# Changing a nanobody against elongation factor 1-beta

The target is elongation factor 1-beta from a Thermoproteota archaeon.

Target sequence: MGKVIVVAKVLPSDLSINLENLYQEVKSNLPENIELKGYKIEPVAFGLNSLKLFFAIPDNLEGGTSKIEEFLMKIKGIEQVEIEFISLL

Starting nanobody, numbered sequentially along the chain: QVQLVESGGGLVQAGDSLTLSCAASGRNFSRYDMGWFRQHPGKEREFVASILWIGNITYYADSVKGRFTISRDDVKNMVYLQMNSLKPEDTAVYYCAAHIKEWEGGETVDKEYWGQGTQVTVSS

The predicted pose of the binder on its target:
Amino acid sequence: MGKVIVVAKVLPSDLSINLENLYQEVKSNLPENIELKGYKIEPVAFGLNSLKLFFAIPDNLEGGTSKIEEFLMKIKGIEQVEIEFISLL
Amino acid sequence: QVQLVESGGGLVQAGDSLTLSCAASGRNFSRYDMGWFRQHPGKEREFVASILWIGNITYYADSVKGRFTISRDDVKNMVYLQMNSLKPEDTAVYYCAAHIKEWEGGETVDKEYWGQGTQVTVSS
């Protein structure tokens, strides 16, 4: 039984949103079988930053990355989620 | 690289609407994030609105939310700023801006381009 690393890029709904707080909201509401391994804040354009999230999930998780996307889109303050990278461990 | 030319500025009365246009020339317009900034007399340039190349996601300064709308036309290489319910405090020079991330020499490079600006004056 293996794990998959999933990298998700998150854009906030508003420039005023504190991305550190957004990370904490994600961390506090993680669904079962989804681990949050870390994060990074990266510049995008015109003062906008993105929140990059590093998840670990079982390779047999029903729904796969769609479960991560659905979860993240429910978090208030997230405008867009893009799955950037998927790697087997 | 891209060249940007703003148009549509002028003198209007408070409560009026005005549409600014930004014509972009150059390749790969659809890969640029686009924005509008403004500069009040004696002040630093401030952010007004942006529209990202990916997803056409938009962002607005709090002072213009609900009144201004940014849009883009990737076929015509145009960016627009629809300004409704104008106030005297919207008086400024408005600048179109473009941003792109390019891969050069083994690294990502951020490049920004700016137009010459167009004056908007809102009288009370």

All structures and outcomes here are computed, and none has been tested by experiment.

## Methionine 34 to tyrosine, glycine 35 to alanine

Q: How do two larger CDR1 residues compare with the starting design?

A: Computed binding goes up, and this mutant becomes the incumbent, the best design so far. Gly35 only grazes target Phe46, whereas Ala35 packs against it, plausibly filling a small gap beside the ring. Position 34 stays marginal either way, though neither change is tested alone.

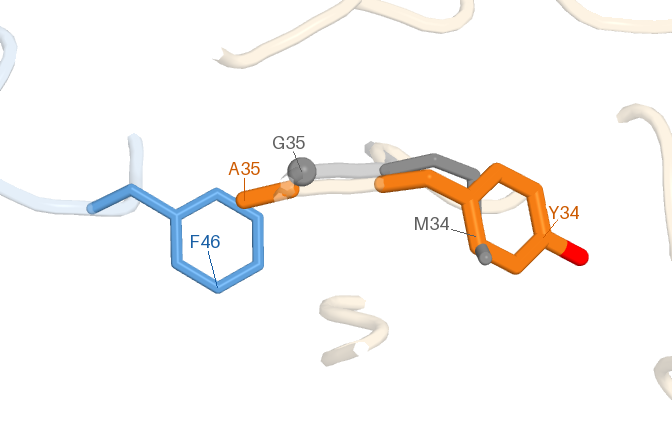
Glycine 35 to alanine and methionine 34 to tyrosine near target Phe46, with old side chains gray, new ones orange and target residues blue. Only one of the repeated predictions is pictured each time, with dashes for its possible hydrogen bonds; some don't hold up in repeat predictions, and the text doesn't count them.

## Isoleucine 57 to methionine, histidine 99 to methionine

Q: What does methionine do in CDR2 and CDR3?

A: The modelled interaction gets much weaker. Met57 keeps isoleucine's contacts with target Glu79 and Gln80 and adds Leu11. Met99, like histidine, lies against target Ala45 and Phe46. These contacts do not explain the drop.

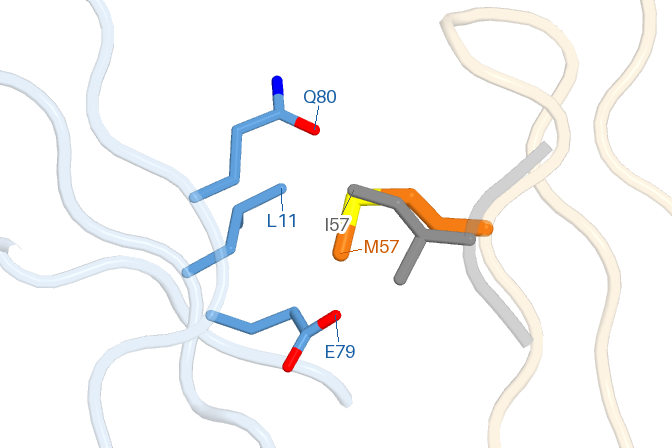
Isoleucine 57 to methionine beside target Leu11, Glu79 and Gln80.

## Serine 50 to methionine, tryptophan 53 to serine

Q: What if one CDR2 residue grows while another shrinks?

A: The predicted effect is positive, and both changes enter the incumbent. Ser50 hardly reaches target Phe46, but Met50 meets Leu15, Phe46 and Leu48, a hydrophobic patch that probably suits its flexible, nonpolar chain. Position 53 has no lasting contact before or after. Elsewhere, binder Lys101 gains contact with target Val44, and binder Glu112 with Phe46.

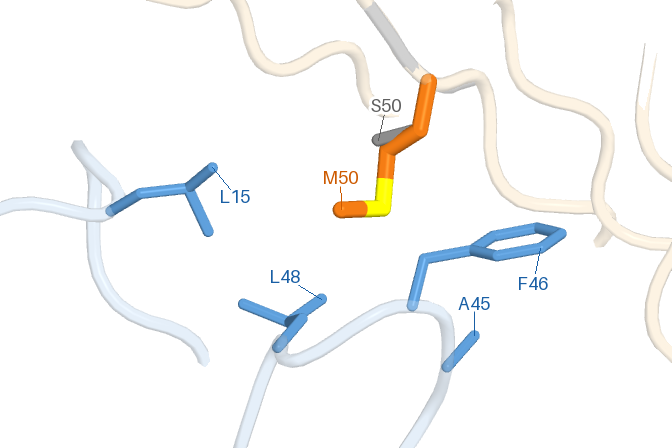
Serine 50 to methionine among target Leu15, Ala45, Phe46 and Leu48.

## Alanine 35 to arginine, lysine 101 to arginine

Q: How does arginine fare in CDR1 and CDR3?

A: The calculation strongly disfavors it, finding no reliable binding arrangement. In the incumbent, Ala35 sits against target Phe46, while Lys101 touches target Val44 and hydrogen-bonds to the Pro43 backbone. A long, charged residue may not fit where alanine did.

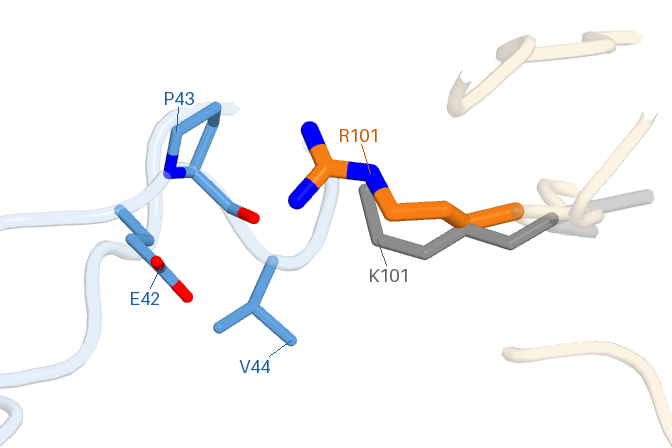
Lysine 101 to arginine, overlaid on the incumbent's pose, near target Glu42, Pro43 and Val44.

## Alanine 97 to phenylalanine, histidine 99 to valine

Q: What happens when CDR3 trades one ring for another?

A: This mutant underperforms badly in silico, and its placement is uncertain. Ala97 and His99 both contact target Phe46 in the incumbent, with His99 also covering Ala45. Phenylalanine could crowd that site, or valine could leave it underfilled.

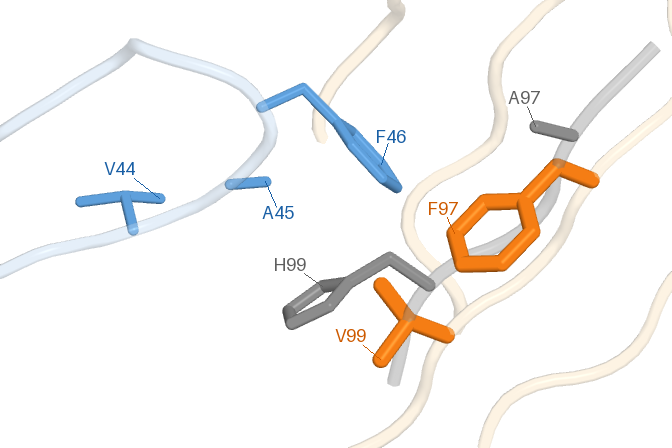
Histidine 99 to valine and alanine 97 to phenylalanine by target Val44, Ala45 and Phe46.

## Tyrosine 59 to proline, glutamate 112 to aspartate

Q: What follows from shorter side chains in CDR2 and CDR3?

A: Computed binding falls sharply. Tyr59 hydrogen-bonds to the backbone of target Pro12 and rests on Asp14, Leu15 and Leu48; proline merely brushes Leu48. Binder Met50 also shifts from target Leu15 toward Ala45. Asp112 retains glutamate's contact with target Phe46, so losing tyrosine seems the likelier cause.

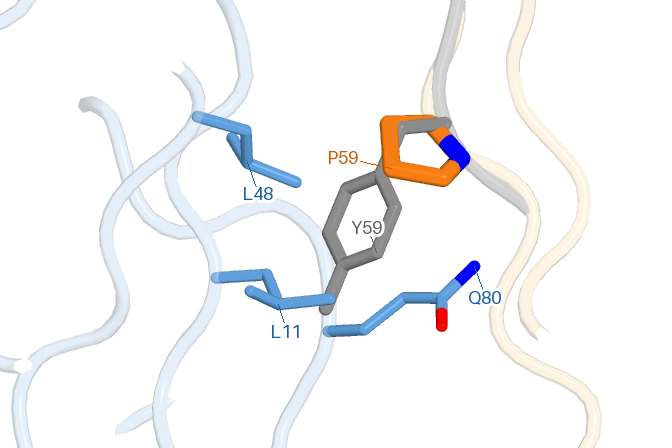
Tyrosine 59 to proline, with the old binder overlaid on the new pose, near target Leu11, Leu48 and Gln80.

## Alanine 35 to glycine, methionine 50 to serine

Q: What if these positions return to their starting residues?

A: The modelled interaction gets weaker. Gly35 and Ser50 only skim target Phe46, methionine's contacts with Leu15 and Leu48 vanish, and binder Glu112 leaves Phe46. Since Tyr34 and Ser53 remain, this shows that Ala35 and Met50 help as a pair.

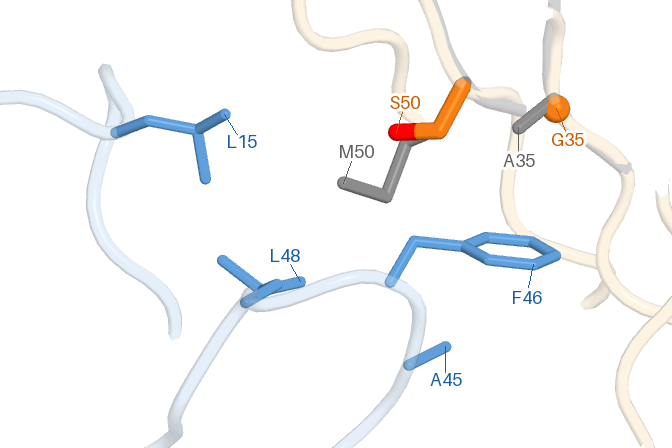
Methionine 50 to serine and alanine 35 to glycine near target Leu15, Phe46 and Leu48.

## Tyrosine 34 to phenylalanine, isoleucine 57 to leucine

Q: What do conservative swaps in CDR1 and CDR2 bring?

A: The predicted effect is about neutral, so the incumbent stays. Position 34 remains at the fringe of target Phe46. Leu57 adds target Leu11 and Glu79 to isoleucine's Gln80 contact, a reminder that touching more residues need not help.

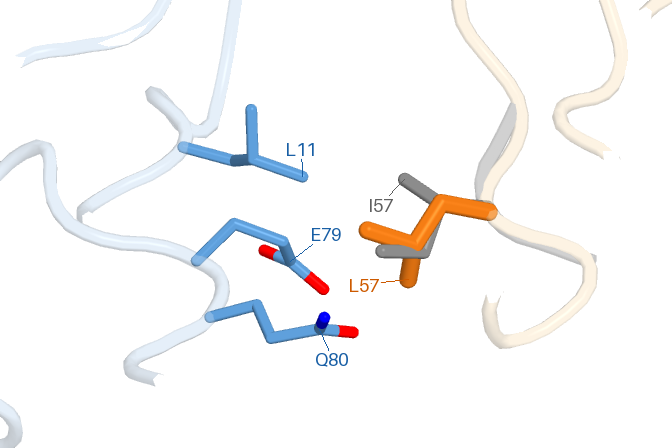
Isoleucine 57 to leucine beside target Leu11, Glu79 and Gln80.

## Isoleucine 54 to leucine, tyrosine 59 to histidine

Q: How does CDR2 fare with an isomer and a smaller ring?

A: The pair is heavily disfavored by the calculation. Leu54 loses a faint contact with target Gln80. His59 keeps the bond to target Pro12 and the Leu48 contact, but exchanges Asp14 and Leu15 for Leu11. The hydrogen bond alone appears insufficient.

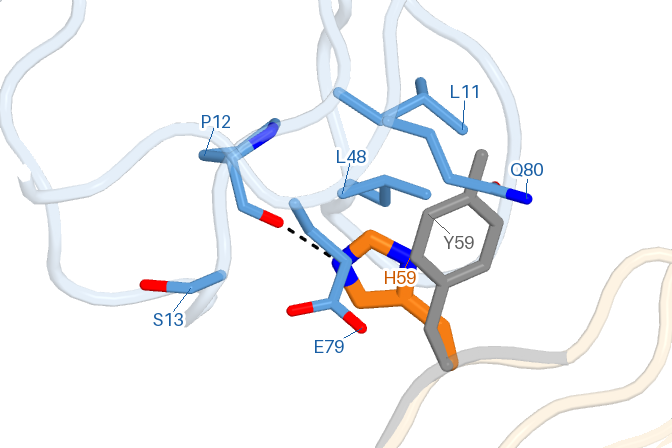
Tyrosine 59 to histidine, with the old binder overlaid on the new pose, near target Leu11, Pro12 and Leu48.

## Tyrosine 34 to serine, tyrosine 59 to phenylalanine

Q: What comes of replacing tyrosines in CDR1 and CDR2?

A: Computed binding goes down. Ser34 is as peripheral as tyrosine was. Phe59 contacts target Ser13, Asp14 and Leu48, but loses Leu15 and, lacking a hydroxyl, the bond to Pro12.

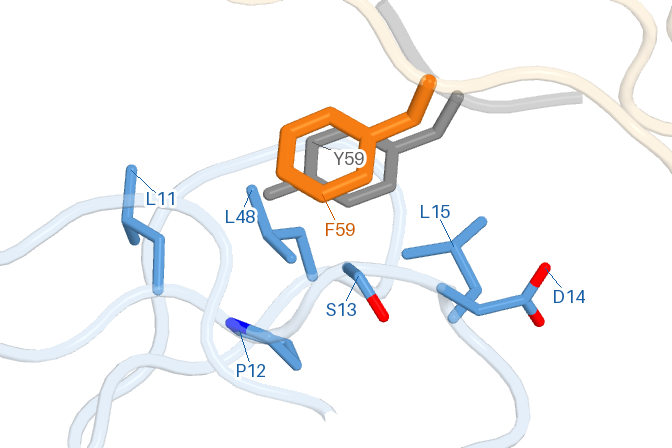
Tyrosine 59 to phenylalanine near target Pro12, Ser13, Asp14, Leu15 and Leu48.

## Aspartate 33 to tryptophan, glutamate 112 to leucine

Q: What if acidic residues in CDR1 and CDR3 turn hydrophobic?

A: The predicted effect is strongly negative. Trp33 adds target Val44 to aspartate's Ala45 contact, and Leu112 meets target Phe46 as glutamate did. Nonpolar partners look suitable here, and the contacts leave the result unexplained.

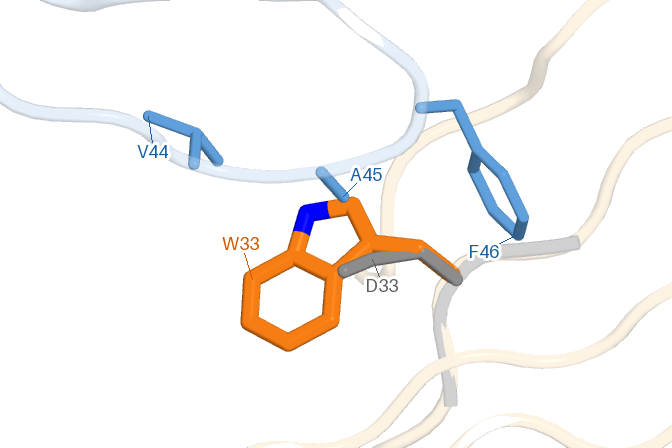
Aspartate 33 to tryptophan by target Val44, Ala45 and Phe46.

## Alanine 35 to histidine, isoleucine 57 to lysine

Q: How do polar replacements in CDR1 and CDR2 perform?

A: They underperform by a wide margin in silico, with no dependable model of the complex. The incumbent has Ala35 on target Phe46 and Ile57 on target Gln80. As with arginine, bulk at position 35 is a suspect, though lysine may contribute.

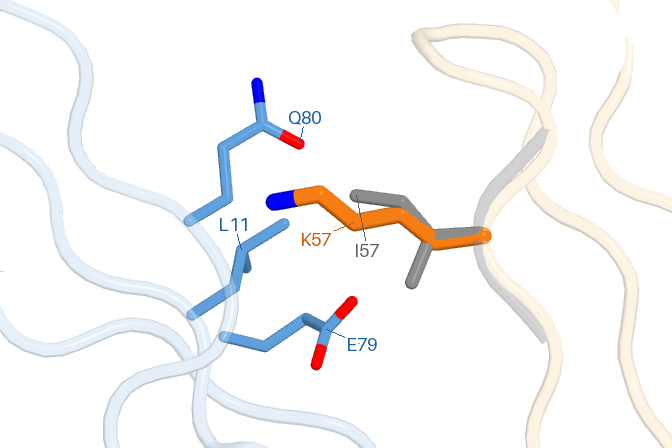
Isoleucine 57 to lysine, overlaid on the incumbent's pose, near target Leu11, Glu79 and Gln80.

## Isoleucine 54 to threonine, tyrosine 59 to isoleucine

Q: What do these beta-branched residues do in CDR2?

A: The modelled interaction weakens. Thr54 loses the light touch on target Gln80. Ile59 only grazes tyrosine's partners and makes no bond to target Pro12, probably for want of reach and a donor. Binder Leu52 moves from target Leu48 to Val44.

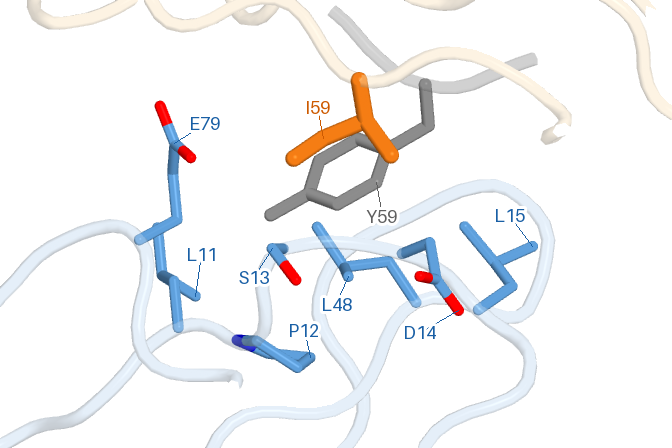
Tyrosine 59 to isoleucine near target Pro12, Asp14, Leu15 and Leu48.

## Tyrosine 59 to phenylalanine, aspartate 110 to glycine

Q: What if CDR2 sheds a hydroxyl and CDR3 a side chain?

A: The calculation disfavors this mutant. Phe59 preserves the packing on target Asp14, Leu15 and Leu48, but not the Pro12 bond. Gly110 loses a slight contact with target Val44, which binder Lys101 also leaves. Both Phe59 mutants trail the incumbent, suggesting that the hydroxyl matters, though each has a second change.

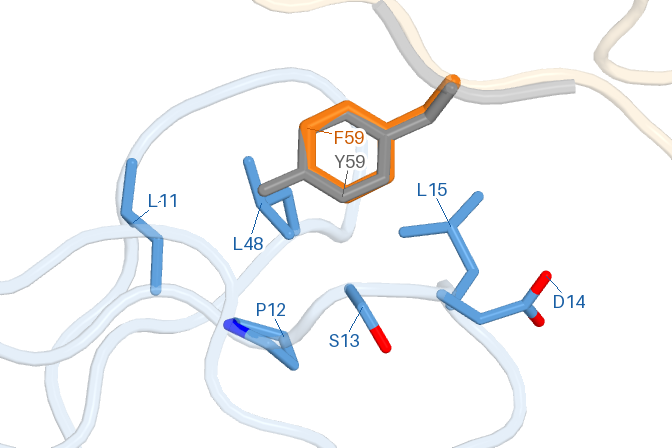
Tyrosine 59 to phenylalanine among target Pro12, Asp14, Leu15 and Leu48.

## Isoleucine 57 to valine, tyrosine 59 to arginine

Q: How does CDR2 respond to a shorter residue and a positive charge?

A: Computed binding drops steeply. Val57 trades target Gln80 for Leu11. Arg59 bonds to target Pro12, touches Ser13 and forms a salt bridge with Glu79, yet abandons Asp14, Leu15 and Leu48. Binder Leu52 leaves Leu48 too. The charge pair apparently cannot repay the lost packing.

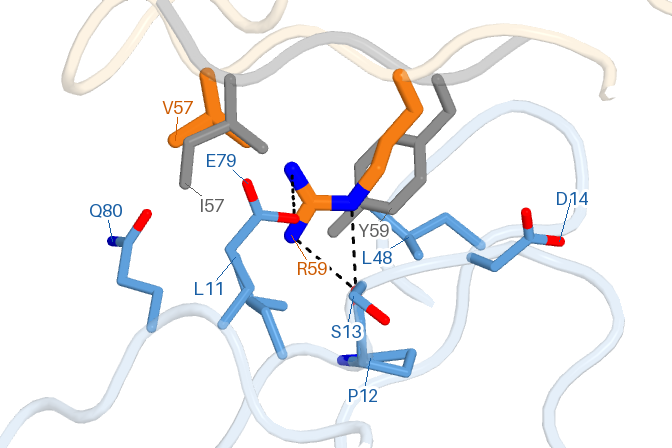
Tyrosine 59 to arginine and isoleucine 57 to valine near target Leu11, Pro12, Glu79 and Gln80.

## Isoleucine 54 to valine, tyrosine 59 to glycine

Q: What happens when two CDR2 residues get smaller?

A: The modelled interaction becomes far weaker. Val54 stays marginal, near target Leu11 and Gln80. Gly59 keeps just a trace of contact with target Leu15, presumably leaving tyrosine's space empty, and binder Glu112 loses target Phe46.

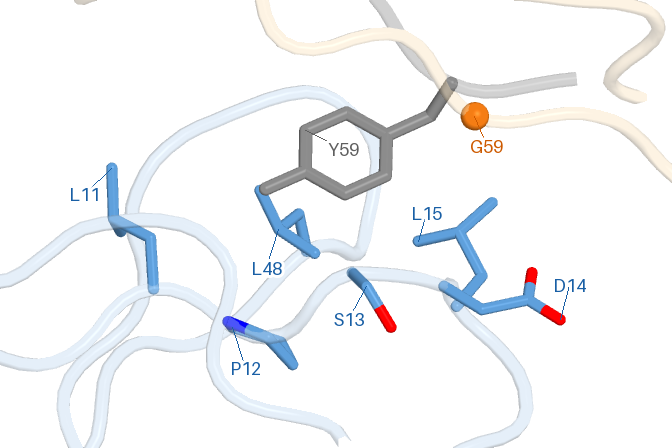
Tyrosine 59 to glycine near target Pro12, Asp14, Leu15 and Leu48.

## Aspartate 33 to arginine, tyrosine 59 to valine

Q: What does a CDR1 charge reversal do alongside valine in CDR2?

A: The predicted effect is very negative, and no trustworthy pose emerges. Asp33 contacts target Ala45 in the incumbent, and valine cannot supply tyrosine's ring or its bond to target Pro12. Either change could be responsible.

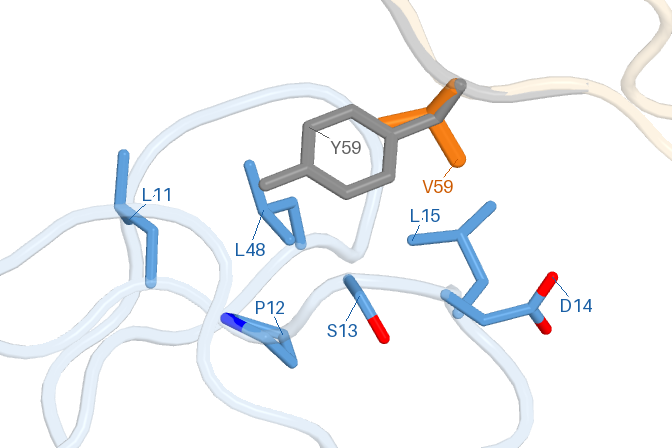
Tyrosine 59 to valine, overlaid on the incumbent's pose, near target Pro12, Asp14, Leu15 and Leu48.

## Methionine 50 to isoleucine, isoleucine 57 to proline

Q: How do stiffer residues fare in CDR2?

A: This mutant underperforms in silico. Ile50 keeps target Phe46 and gains Ala45 but misses Leu15 and Leu48, perhaps lacking methionine's length. Pro57 only brushes target Gln80 and its neighbors. New contacts, including a backbone hydrogen bond between binder Ile54 and Gln80, do not appear to compensate.

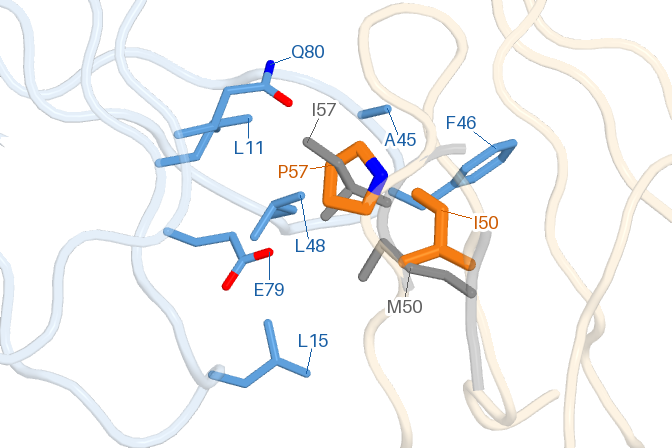
Methionine 50 to isoleucine and isoleucine 57 to proline near target Leu15, Phe46, Leu48 and Gln80.

## Phenylalanine 29 to valine, glycine 55 to lysine

Q: What comes of changing CDR1 and CDR2 residues with no stable target contact?

A: Computed binding goes up, and both changes are kept. Position 29 still makes no steady contact, but Lys55 now lies against target Gln80. Its long chain may usefully extend the interface, although an indirect effect of valine remains possible.

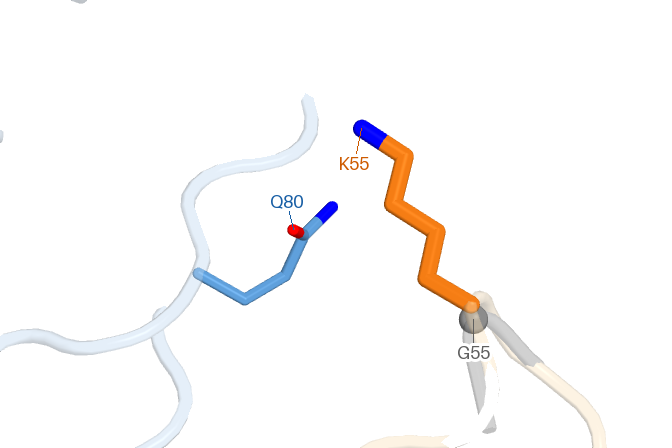
Glycine 55 to lysine beside target Gln80.

## What this target wants from a binder

That last mutant is the best overall. It carries Val29, Tyr34, Ala35, Met50, Ser53 and Lys55, has a confidently modelled interface, and far outperforms the starting design in silico.

Final sequence: QVQLVESGGGLVQAGDSLTLSCAASGRNVSRYDYAWFRQHPGKEREFVAMILSIKNITYYADSVKGRFTISRDDVKNMVYLQMNSLKPEDTAVYYCAAHIKEWEGGETVDKEYWGQGTQVTVSS

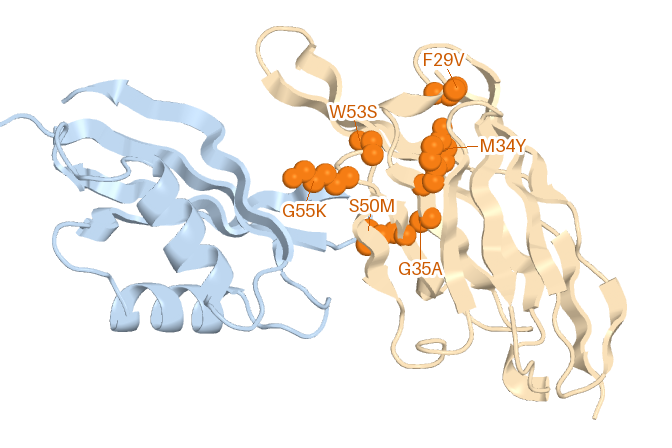
The final complex, with the target pale blue, the binder pale orange and side chains that differ from the start as orange spheres.

The predictions favor close packing around target Phe46, supplied by binder Ala35, Phe37, Met50, Ala97, His99 and Glu112. Position 35 seems to need a small side chain, and position 50 a long, flexible, nonpolar one that also reaches target Leu15 and Leu48. In the final model, binder His99 and Lys101 hydrogen-bond to the backbones of target Val44 and Pro43, respectively.

At binder position 59 they favor tyrosine, which combines packing on target Asp14, Leu15 and Leu48 with a bond to Pro12; every mutant replacing it ranks lower. Nearby, framework Lys65 forms a salt bridge with target Asp14. Beside target Gln80, the favored design has Lys55 and Ile57, with leucine apparently tolerated at 57.

Although the changes always come in pairs, the calculations argue against bulk at binder positions 33, 35 and 97, against replacing His99, and against giving up packing on the target's leucines for a salt bridge.